# Side-chain substitutions in a minibinder against HlyU

The binder covered a patch of mixed character on HlyU, a transcriptional activator from Vibrionaceae. Strands and an adjoining loop offered exposed backbone, arginines and a few acidic residues, while a neighboring helix presented leucines among polar side chains.

Target sequence: MGLFSRLFGSSTATEPTVEPVEYKSFLIYPNSEPDGSQFRIAGKLTKEINGELKEHRFIRSDVISSKANADELMVSKAKVLIDQLGDSLFK

Starting binder, 87 residues: SDLARELVEFAQEAYEEYLKNNPDKDLKAFAEYFFEKLVKNKNFSKFPDYLKKEIDKILKRIKPDESLEDVVEMVKDDILDYLLELQ

Modelled complex:
Amino acid sequence: MGLFSRLFGSSTATEPTVEPVEYKSFLIYPNSEPDGSQFRIAGKLTKEINGELKEHRFIRSDVISSKANADELMVSKAKVLIDQLGDSLFK
Amino acid sequence: SDLARELVEFAQEAYEEYLKNNPDKDLKAFAEYFFEKLVKNKNFSKFPDYLKKEIDKILKRIKPDESLEDVVEMVKDDILDYLLELQ
Repeated sequence: MGLFSRLFGSSTATEPTVEPVEYKSFLIYPNSEPDGSQFRIAGKLTKEINGELKEHRFIRSDVISSKANADELMVSKAKVLIDQLGDSLFK
Repeated sequence: SDLARELVEFAQEAYEEYLKNNPDKDLKAFAEYFFEKLVKNKNFSKFPDYLKKEIDKILKRIKPDESLEDVVEMVKDDILDYLLELQ
């Protein structure tokens, strides 16, 4: 994205589409959050149950300097949580 | 029954009890309260040094604008991850 295009089109921005990771009928949305110069491991898990979209906020105390690495670790830990709790993580 | 499910249920009960008695929603006080409840519970009390370390880590990382709900989730997720890795 060049500086010239920002001067003429900056009021509308297209954000990259983040594809969730599908795991055992769950959708994992990694979205680690800025915390100073680091990123807190965070995101959400969703699943459609009986026609309703259920959501679970995933958040850890851990921080990592790379958002990409934090998001990768979020996905890895989310899979463990899904394996241990299944649908019970929404209760 | 699964230890993970027991932790989730225990944490929900502790959160609800805390809210009933602590309307100011002091986040640091909740984390300390939850630690005290964990060390007295026979399912989770086997590892008090590790539980203390996890709670201390959370206390050092709580931001001023953190919601109580996020603190509860951090406590559950951090401790669950730790307990499951000990298996």

Structures and outcomes alike were computed rather than measured, with each change judged by how the predicted interface responded. Every mutant was made from the best design so far and compared with it. Below, residues belong to the binder unless marked as the target's.

## K57R/I58T/D81Q

This mutant was predicted to weaken binding, and it had no reliable docked pose. In helix 3, K57 had formed a salt bridge with target D62, and I58 had grazed target S61. In helix 4, D81 had paired with target R60 and K77. Neutral glutamine cannot form those salt bridges, a plausible cost, although the three substitutions could not be separated.

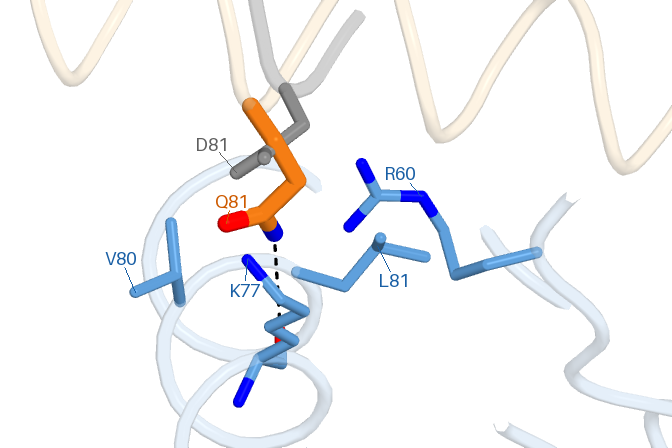
D81Q beside target R60 and K77, with the old side chain gray, the new one orange and target residues blue. These views use one predicted model apiece and draw its polar contacts as dashes; the discussion ignores those that don't recur across predictions.

## E73N/D77Q

The calculation favored these two helix 4 substitutions. D77 had hydrogen-bonded to the backbone of target I59. Q77 kept that bond, reached the backbone of target R57, and both bonded to and rested against target R60. Glutamine is longer than aspartate and can donate as well as accept hydrogen bonds, which probably suited the exposed strand. Position 73 remained marginal, though its contribution was not isolated. Both substitutions were carried forward.

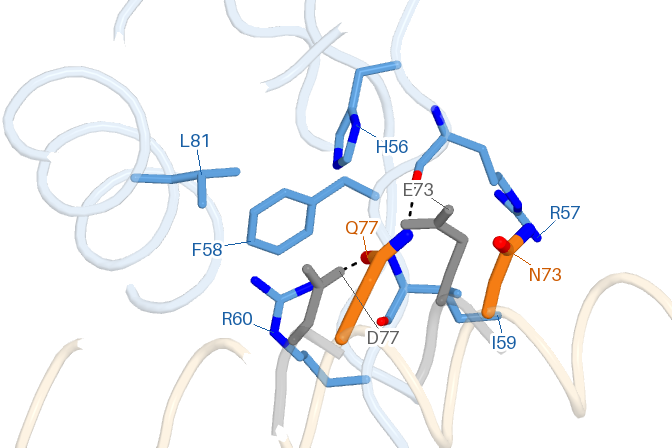
D77Q and E73N with target residues H56 through R60 and L81.

## R61H/K63I

The predicted effect was strongly negative. R61, in helix 3, had formed a salt bridge with target D62 and contacted target S61, whereas histidine kept only the backbone hydrogen bond to target R40. In the following loop, K63 had lain against target D35, but isoleucine found no steady partner. Removing both positive charges near these acidic residues, or fitting a rigid ring at 61, may have been responsible.

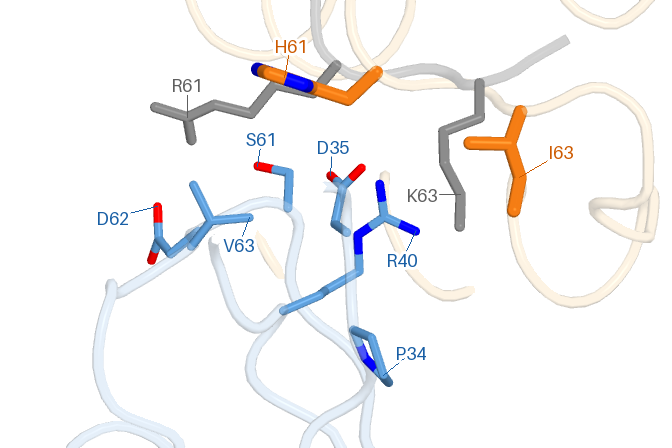
R61H and K63I near target D35, R40, S61 and D62.

## Q77N/D81N

This pair was predicted to be harmful. The shorter N77 still bonded to the backbone of target I59 and gained contacts with target H56 and F58, but no longer held target R60 or the R57 backbone. N81 replaced the salt bridges to target R60 and K77 with a hydrogen bond to the arginine and contact with both. Lost reach and lost charge were both reasonable explanations.

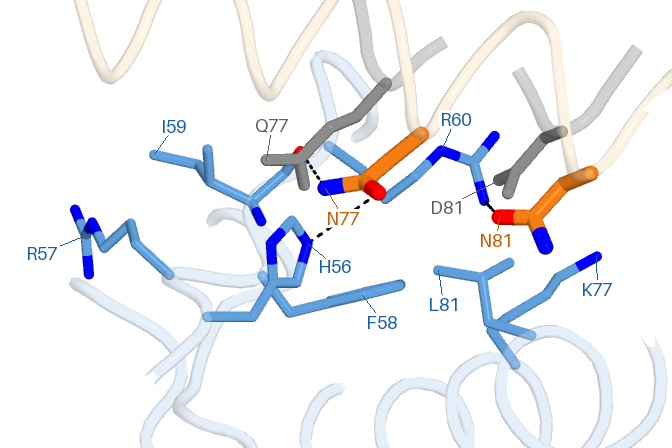
Q77N and D81N with target H56, F58, I59, R60 and K77.

## M74W/D78N/L84M

The calculation strongly disfavored this helix 4 mutant and could not place it with confidence. M74 had nestled among target R40, I59, R60 and S61, a site where a flexible chain may fit better than tryptophan's broad ring. D78 had hydrogen-bonded to both the side chain and backbone of target S61, and L84 had leaned on target Q84. Any of the changes could have contributed.

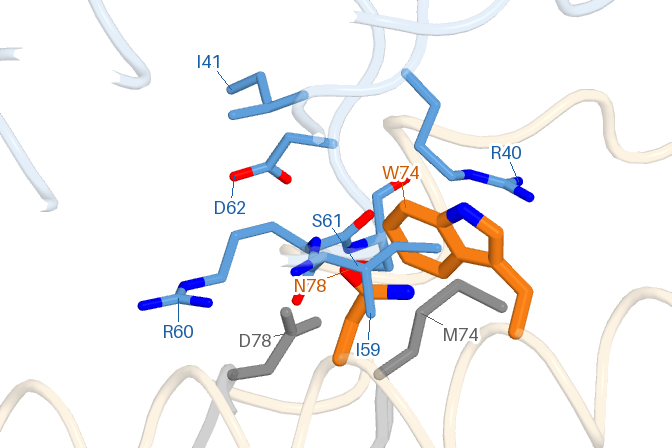
M74W and D78N laid onto the earlier design's pose, near target R40, I59, R60 and S61.

## D70E/D81N

Predicted binding weakened sharply, leaving no trustworthy pose. D70, in helix 4, had formed a salt bridge with target R57 and sat against target I59. Glutamate kept the charge but lengthened the side chain, while N81 gave up the charge facing target R60 and K77. Because the earlier D81N mutant had still docked, the extra length at 70 was a suspect, though an unproven one.

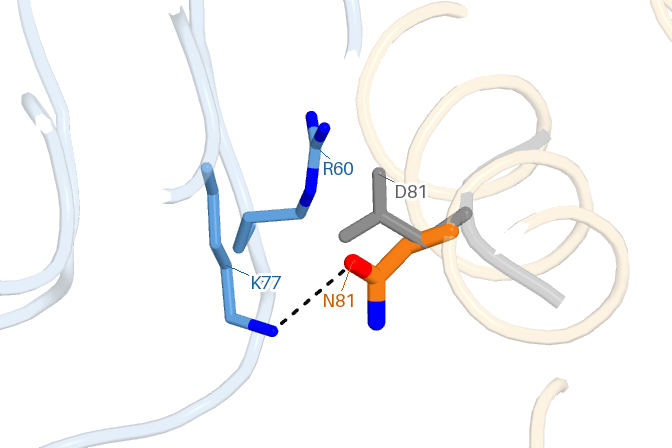
D81N beside target R60 and K77.

## M74Y/Q77S/L84M

These substitutions were predicted to be very harmful, and no dependable pose emerged. Tyrosine put a ring where M74 had fitted among target R40, I59, R60 and S61. Serine was probably too short to reproduce the bonds from Q77 to the target strand. L84M also altered the residue facing target Q84, so no single cause could be assigned.

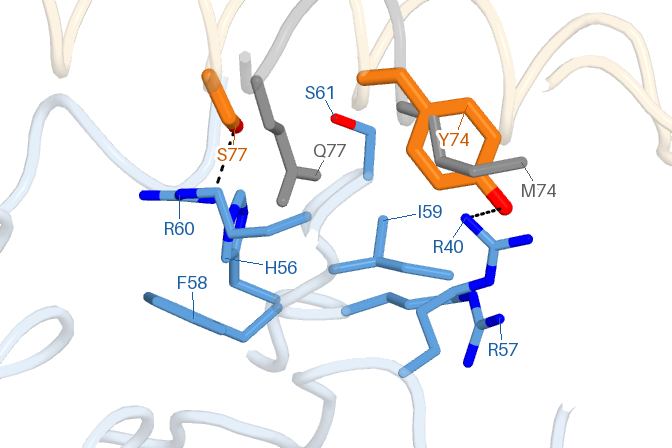
M74Y and Q77S with target R40 and H56 through S61.

## K52R/R61A/K76I

This combination was predicted to strengthen binding. A61 lost the salt bridge to target D62 but kept its backbone bond to target R40 and stayed against target S61. Neither position 52 in helix 3 nor position 76 in helix 4 touched the target steadily, before or after. Elsewhere, S1 gained hydrogen bonds to target Q84, and A4 met target L85.

The source of the gain was unclear, but arginine at 61 was evidently dispensable, so its lost salt bridge alone was unlikely to explain R61H/K63I. All three substitutions were carried forward.

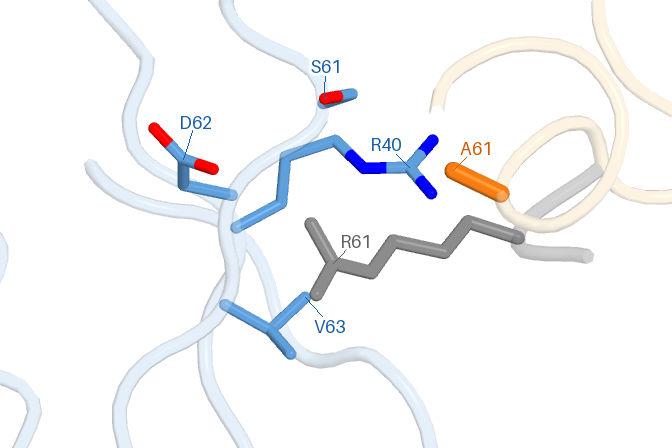
R61A near target R40, S61, D62 and V63.

## F34M

F34M was disfavored by the calculation. Neither side chain at this helix 2 position made steady contact with the target. Even so, D70 lost contact with target I59, M74 with target R40, and Q77 its hydrogen bond to target R60. Removing the ring may have altered the binder's own packing and shifted helix 4 indirectly.

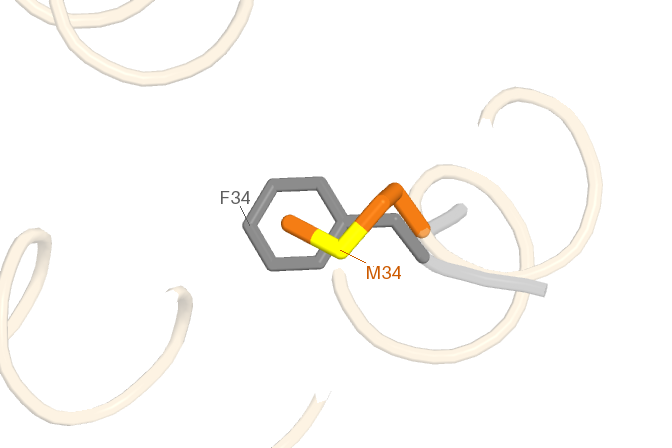
F34M, with no target residue close enough to be drawn.

## A4I/D81Q

The predicted effect of this pair was markedly negative. Q81 offered only a hydrogen bond to target R60 in place of the salt bridges to target R60 and K77. In helix 1, I4 touched target L85 as alanine had, but S1 lost its bonds to target Q84 and V8 parted from target L85. The bulkier residue may have displaced that helix, compounding the loss of charge.

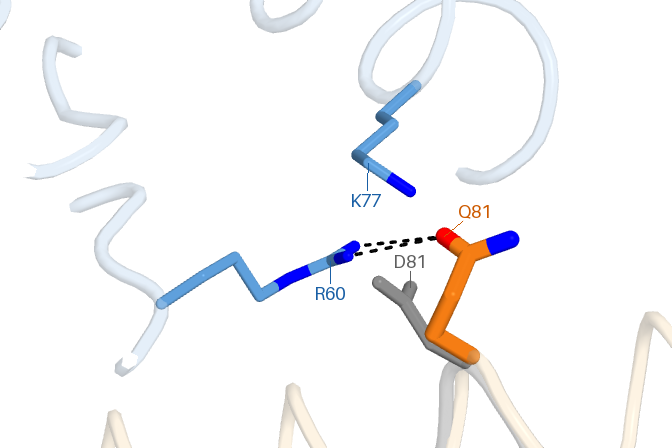
D81Q next to target R60 and K77.

## D81Y

On its own, D81Y was predicted to weaken binding. Tyrosine spread across target F58, R60, K77 and V80 and hydrogen-bonded to the backbone of target K77. However, the aspartate's salt bridges vanished, and Q77 let go of target R60. Although D78 picked up a salt bridge to that arginine, broader contact apparently could not replace an acid at 81.

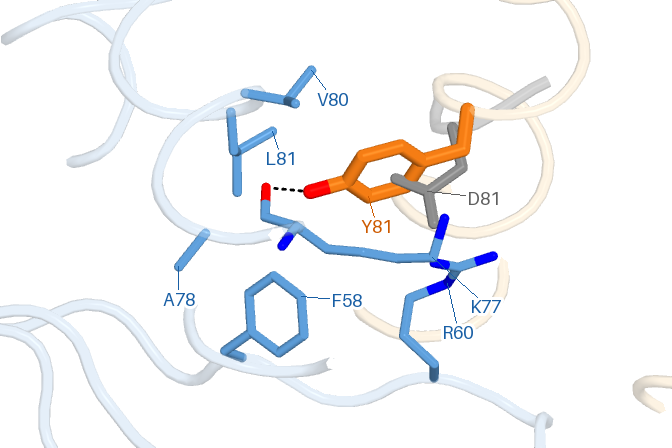
D81Y among target F58, R60, K77 and V80.

## K57Y/M74W

This mutant was heavily disfavored by the calculation, with no convincing pose. Tyrosine removed the charge that K57 had paired with target D62, and tryptophan replaced the methionine lying among target R40, I59, R60 and S61. Every mutant with a ring at 74 had lost its pose, suggesting crowding, although each carried other changes.

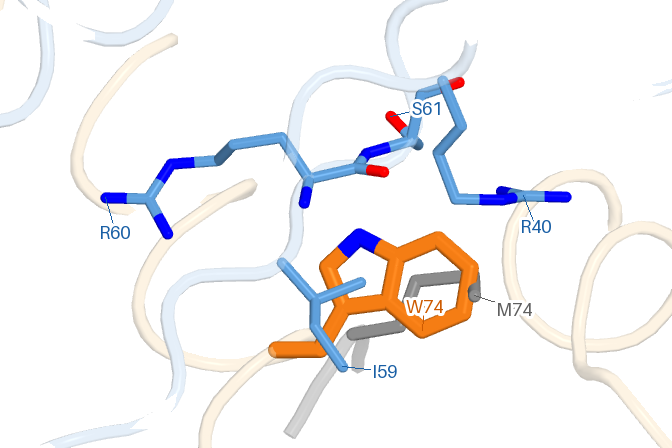
M74W with target R40, I59, R60 and S61.

## Q77K/D78N/L80M

A large loss of binding was predicted, and the docking became uncertain. Q77 had hydrogen-bonded to target H56 and R60 and to the strand backbone. Lysine cannot accept hydrogen bonds and would bring positive charge to an already basic patch. The other substitutions changed D78, which had held target S61, and L80, which had rested on target L81 from helix 4, so the blame could not be divided.

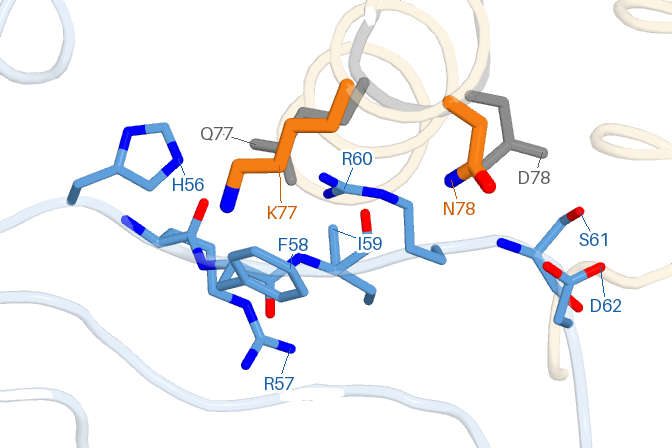
Q77K and D78N laid onto the earlier design's pose, alongside target H56 through D62.

## E9S

E9S was predicted to be harmless, with no clear gain either. E9, in helix 1, had formed a salt bridge with target K91, and serine made no steady contact. That peripheral charge pair apparently contributed little, as is common for salt bridges exposed to water. The substitution was not kept.

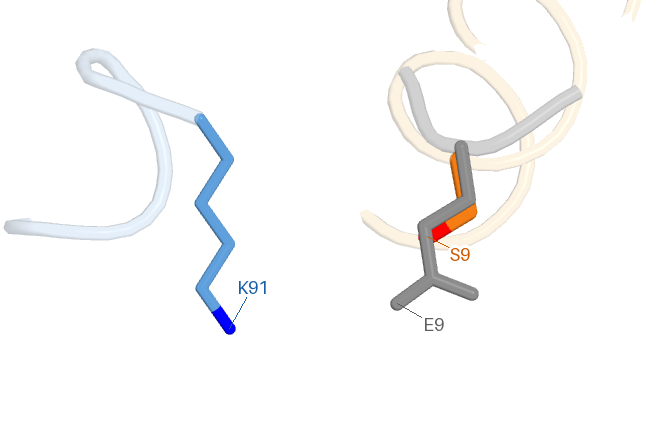
E9S near target K91.

## E66I/D78N/D81Q

Replacing these three acids was predicted to be harmful. E66, in the loop before helix 4, had paired with target R40, whereas isoleucine only brushed target I59. N78 kept a hydrogen bond to the side chain of target S61 but lost the one to its backbone. Q81 again bonded to target R60 without salt bridges. Together they probably left the binder less suited to this basic surface.

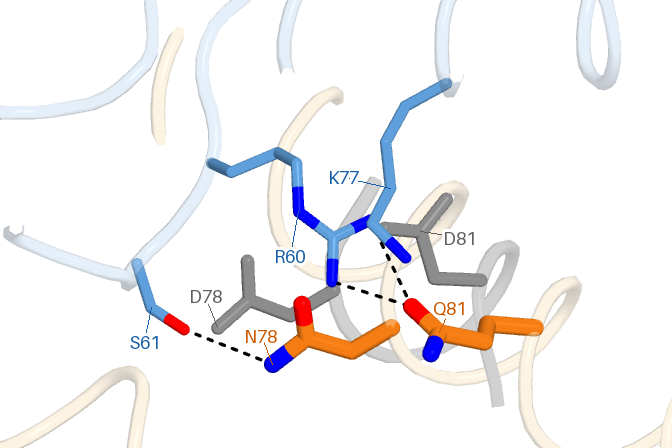
D81Q and D78N with target R60, S61 and K77.

## R5K/D81E

The predicted effect was essentially neutral. In helix 1, K5 skimmed target Q84, L85 and S88, just as arginine had. E81 preserved the salt bridges to target R60 and K77, although it approached the like-charged target D62 and Q77 lost its hold on target R60. Charge seemed to matter more than exact length at 81. Neither substitution was retained.

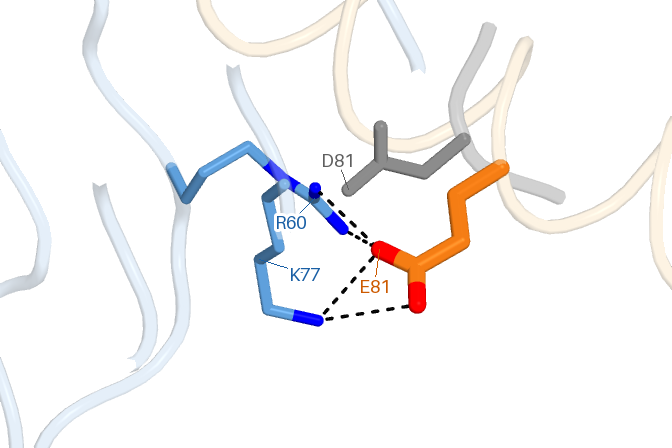
D81E facing target R60 and K77.

## D70L

This single substitution was predicted to weaken binding greatly. Leucine lay against target R57 and I59 but could not form the aspartate's salt bridge with the arginine. Removing the charge next to target E33 should have eased some repulsion, yet that did not compensate. Taken with the D70E mutant, the result suggested that a short acid suited this site.

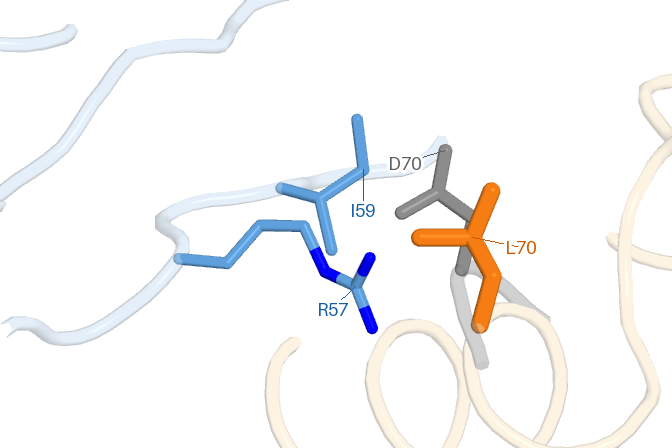
D70L beside target R57 and I59.

## E66D

The calculation favored E66D, and it was kept. Aspartate formed a salt bridge with target R40, as glutamate had, so the contacts did not explain the gain. A shorter, less flexible side chain may have held the same charge pair more economically.

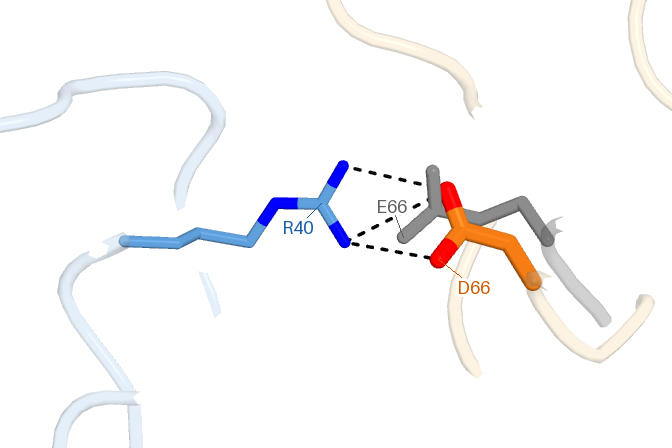
E66D next to target R40.

## The final design

The best design overall carried K52R/R61A/E66D/E73N/K76I/D77Q. Its modelled interface was confident, and its predicted binding was far better than that of the starting design.

Final sequence: SDLARELVEFAQEAYEEYLKNNPDKDLKAFAEYFFEKLVKNKNFSKFPDYLRKEIDKILKAIKPDDSLEDVVNMVIQDILDYLLELQ

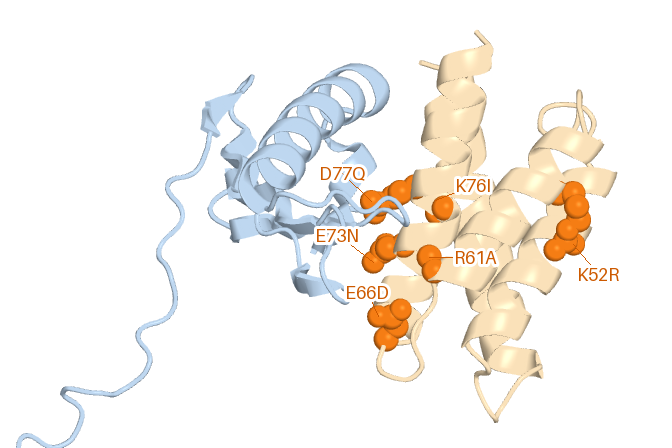
The final complex, with the target pale blue, the binder pale orange and side chains that differ from the start shown as orange spheres.

## What this target wants from a binder

The predictions favored an interface carried by helix 4 and the loop before it, with acids facing the target's basic residues. Aspartate was preferred at 66 for target R40 and at 70 for target R57. At 81, either aspartate or glutamate served target R60 and K77. Single substitutions supported the preferences at all three positions.

Between these charges, the better designs had flexible methionine at 74, glutamine at 77 to reach the exposed strand backbone, and aspartate at 78 to hold target S61. That evidence came from combined substitutions and was less certain. The same was true of K57 facing target D62 and of alanine at 4 and 61.

The calculation disfavored uncharged residues at 70 and 81, even when they added contact, and the loss of F34 away from the interface. Mutants with rings at 74, shorter or positive side chains at 77, or asparagine at 78 also fared worse. The peripheral positions 5 and 9 tolerated the changes tried.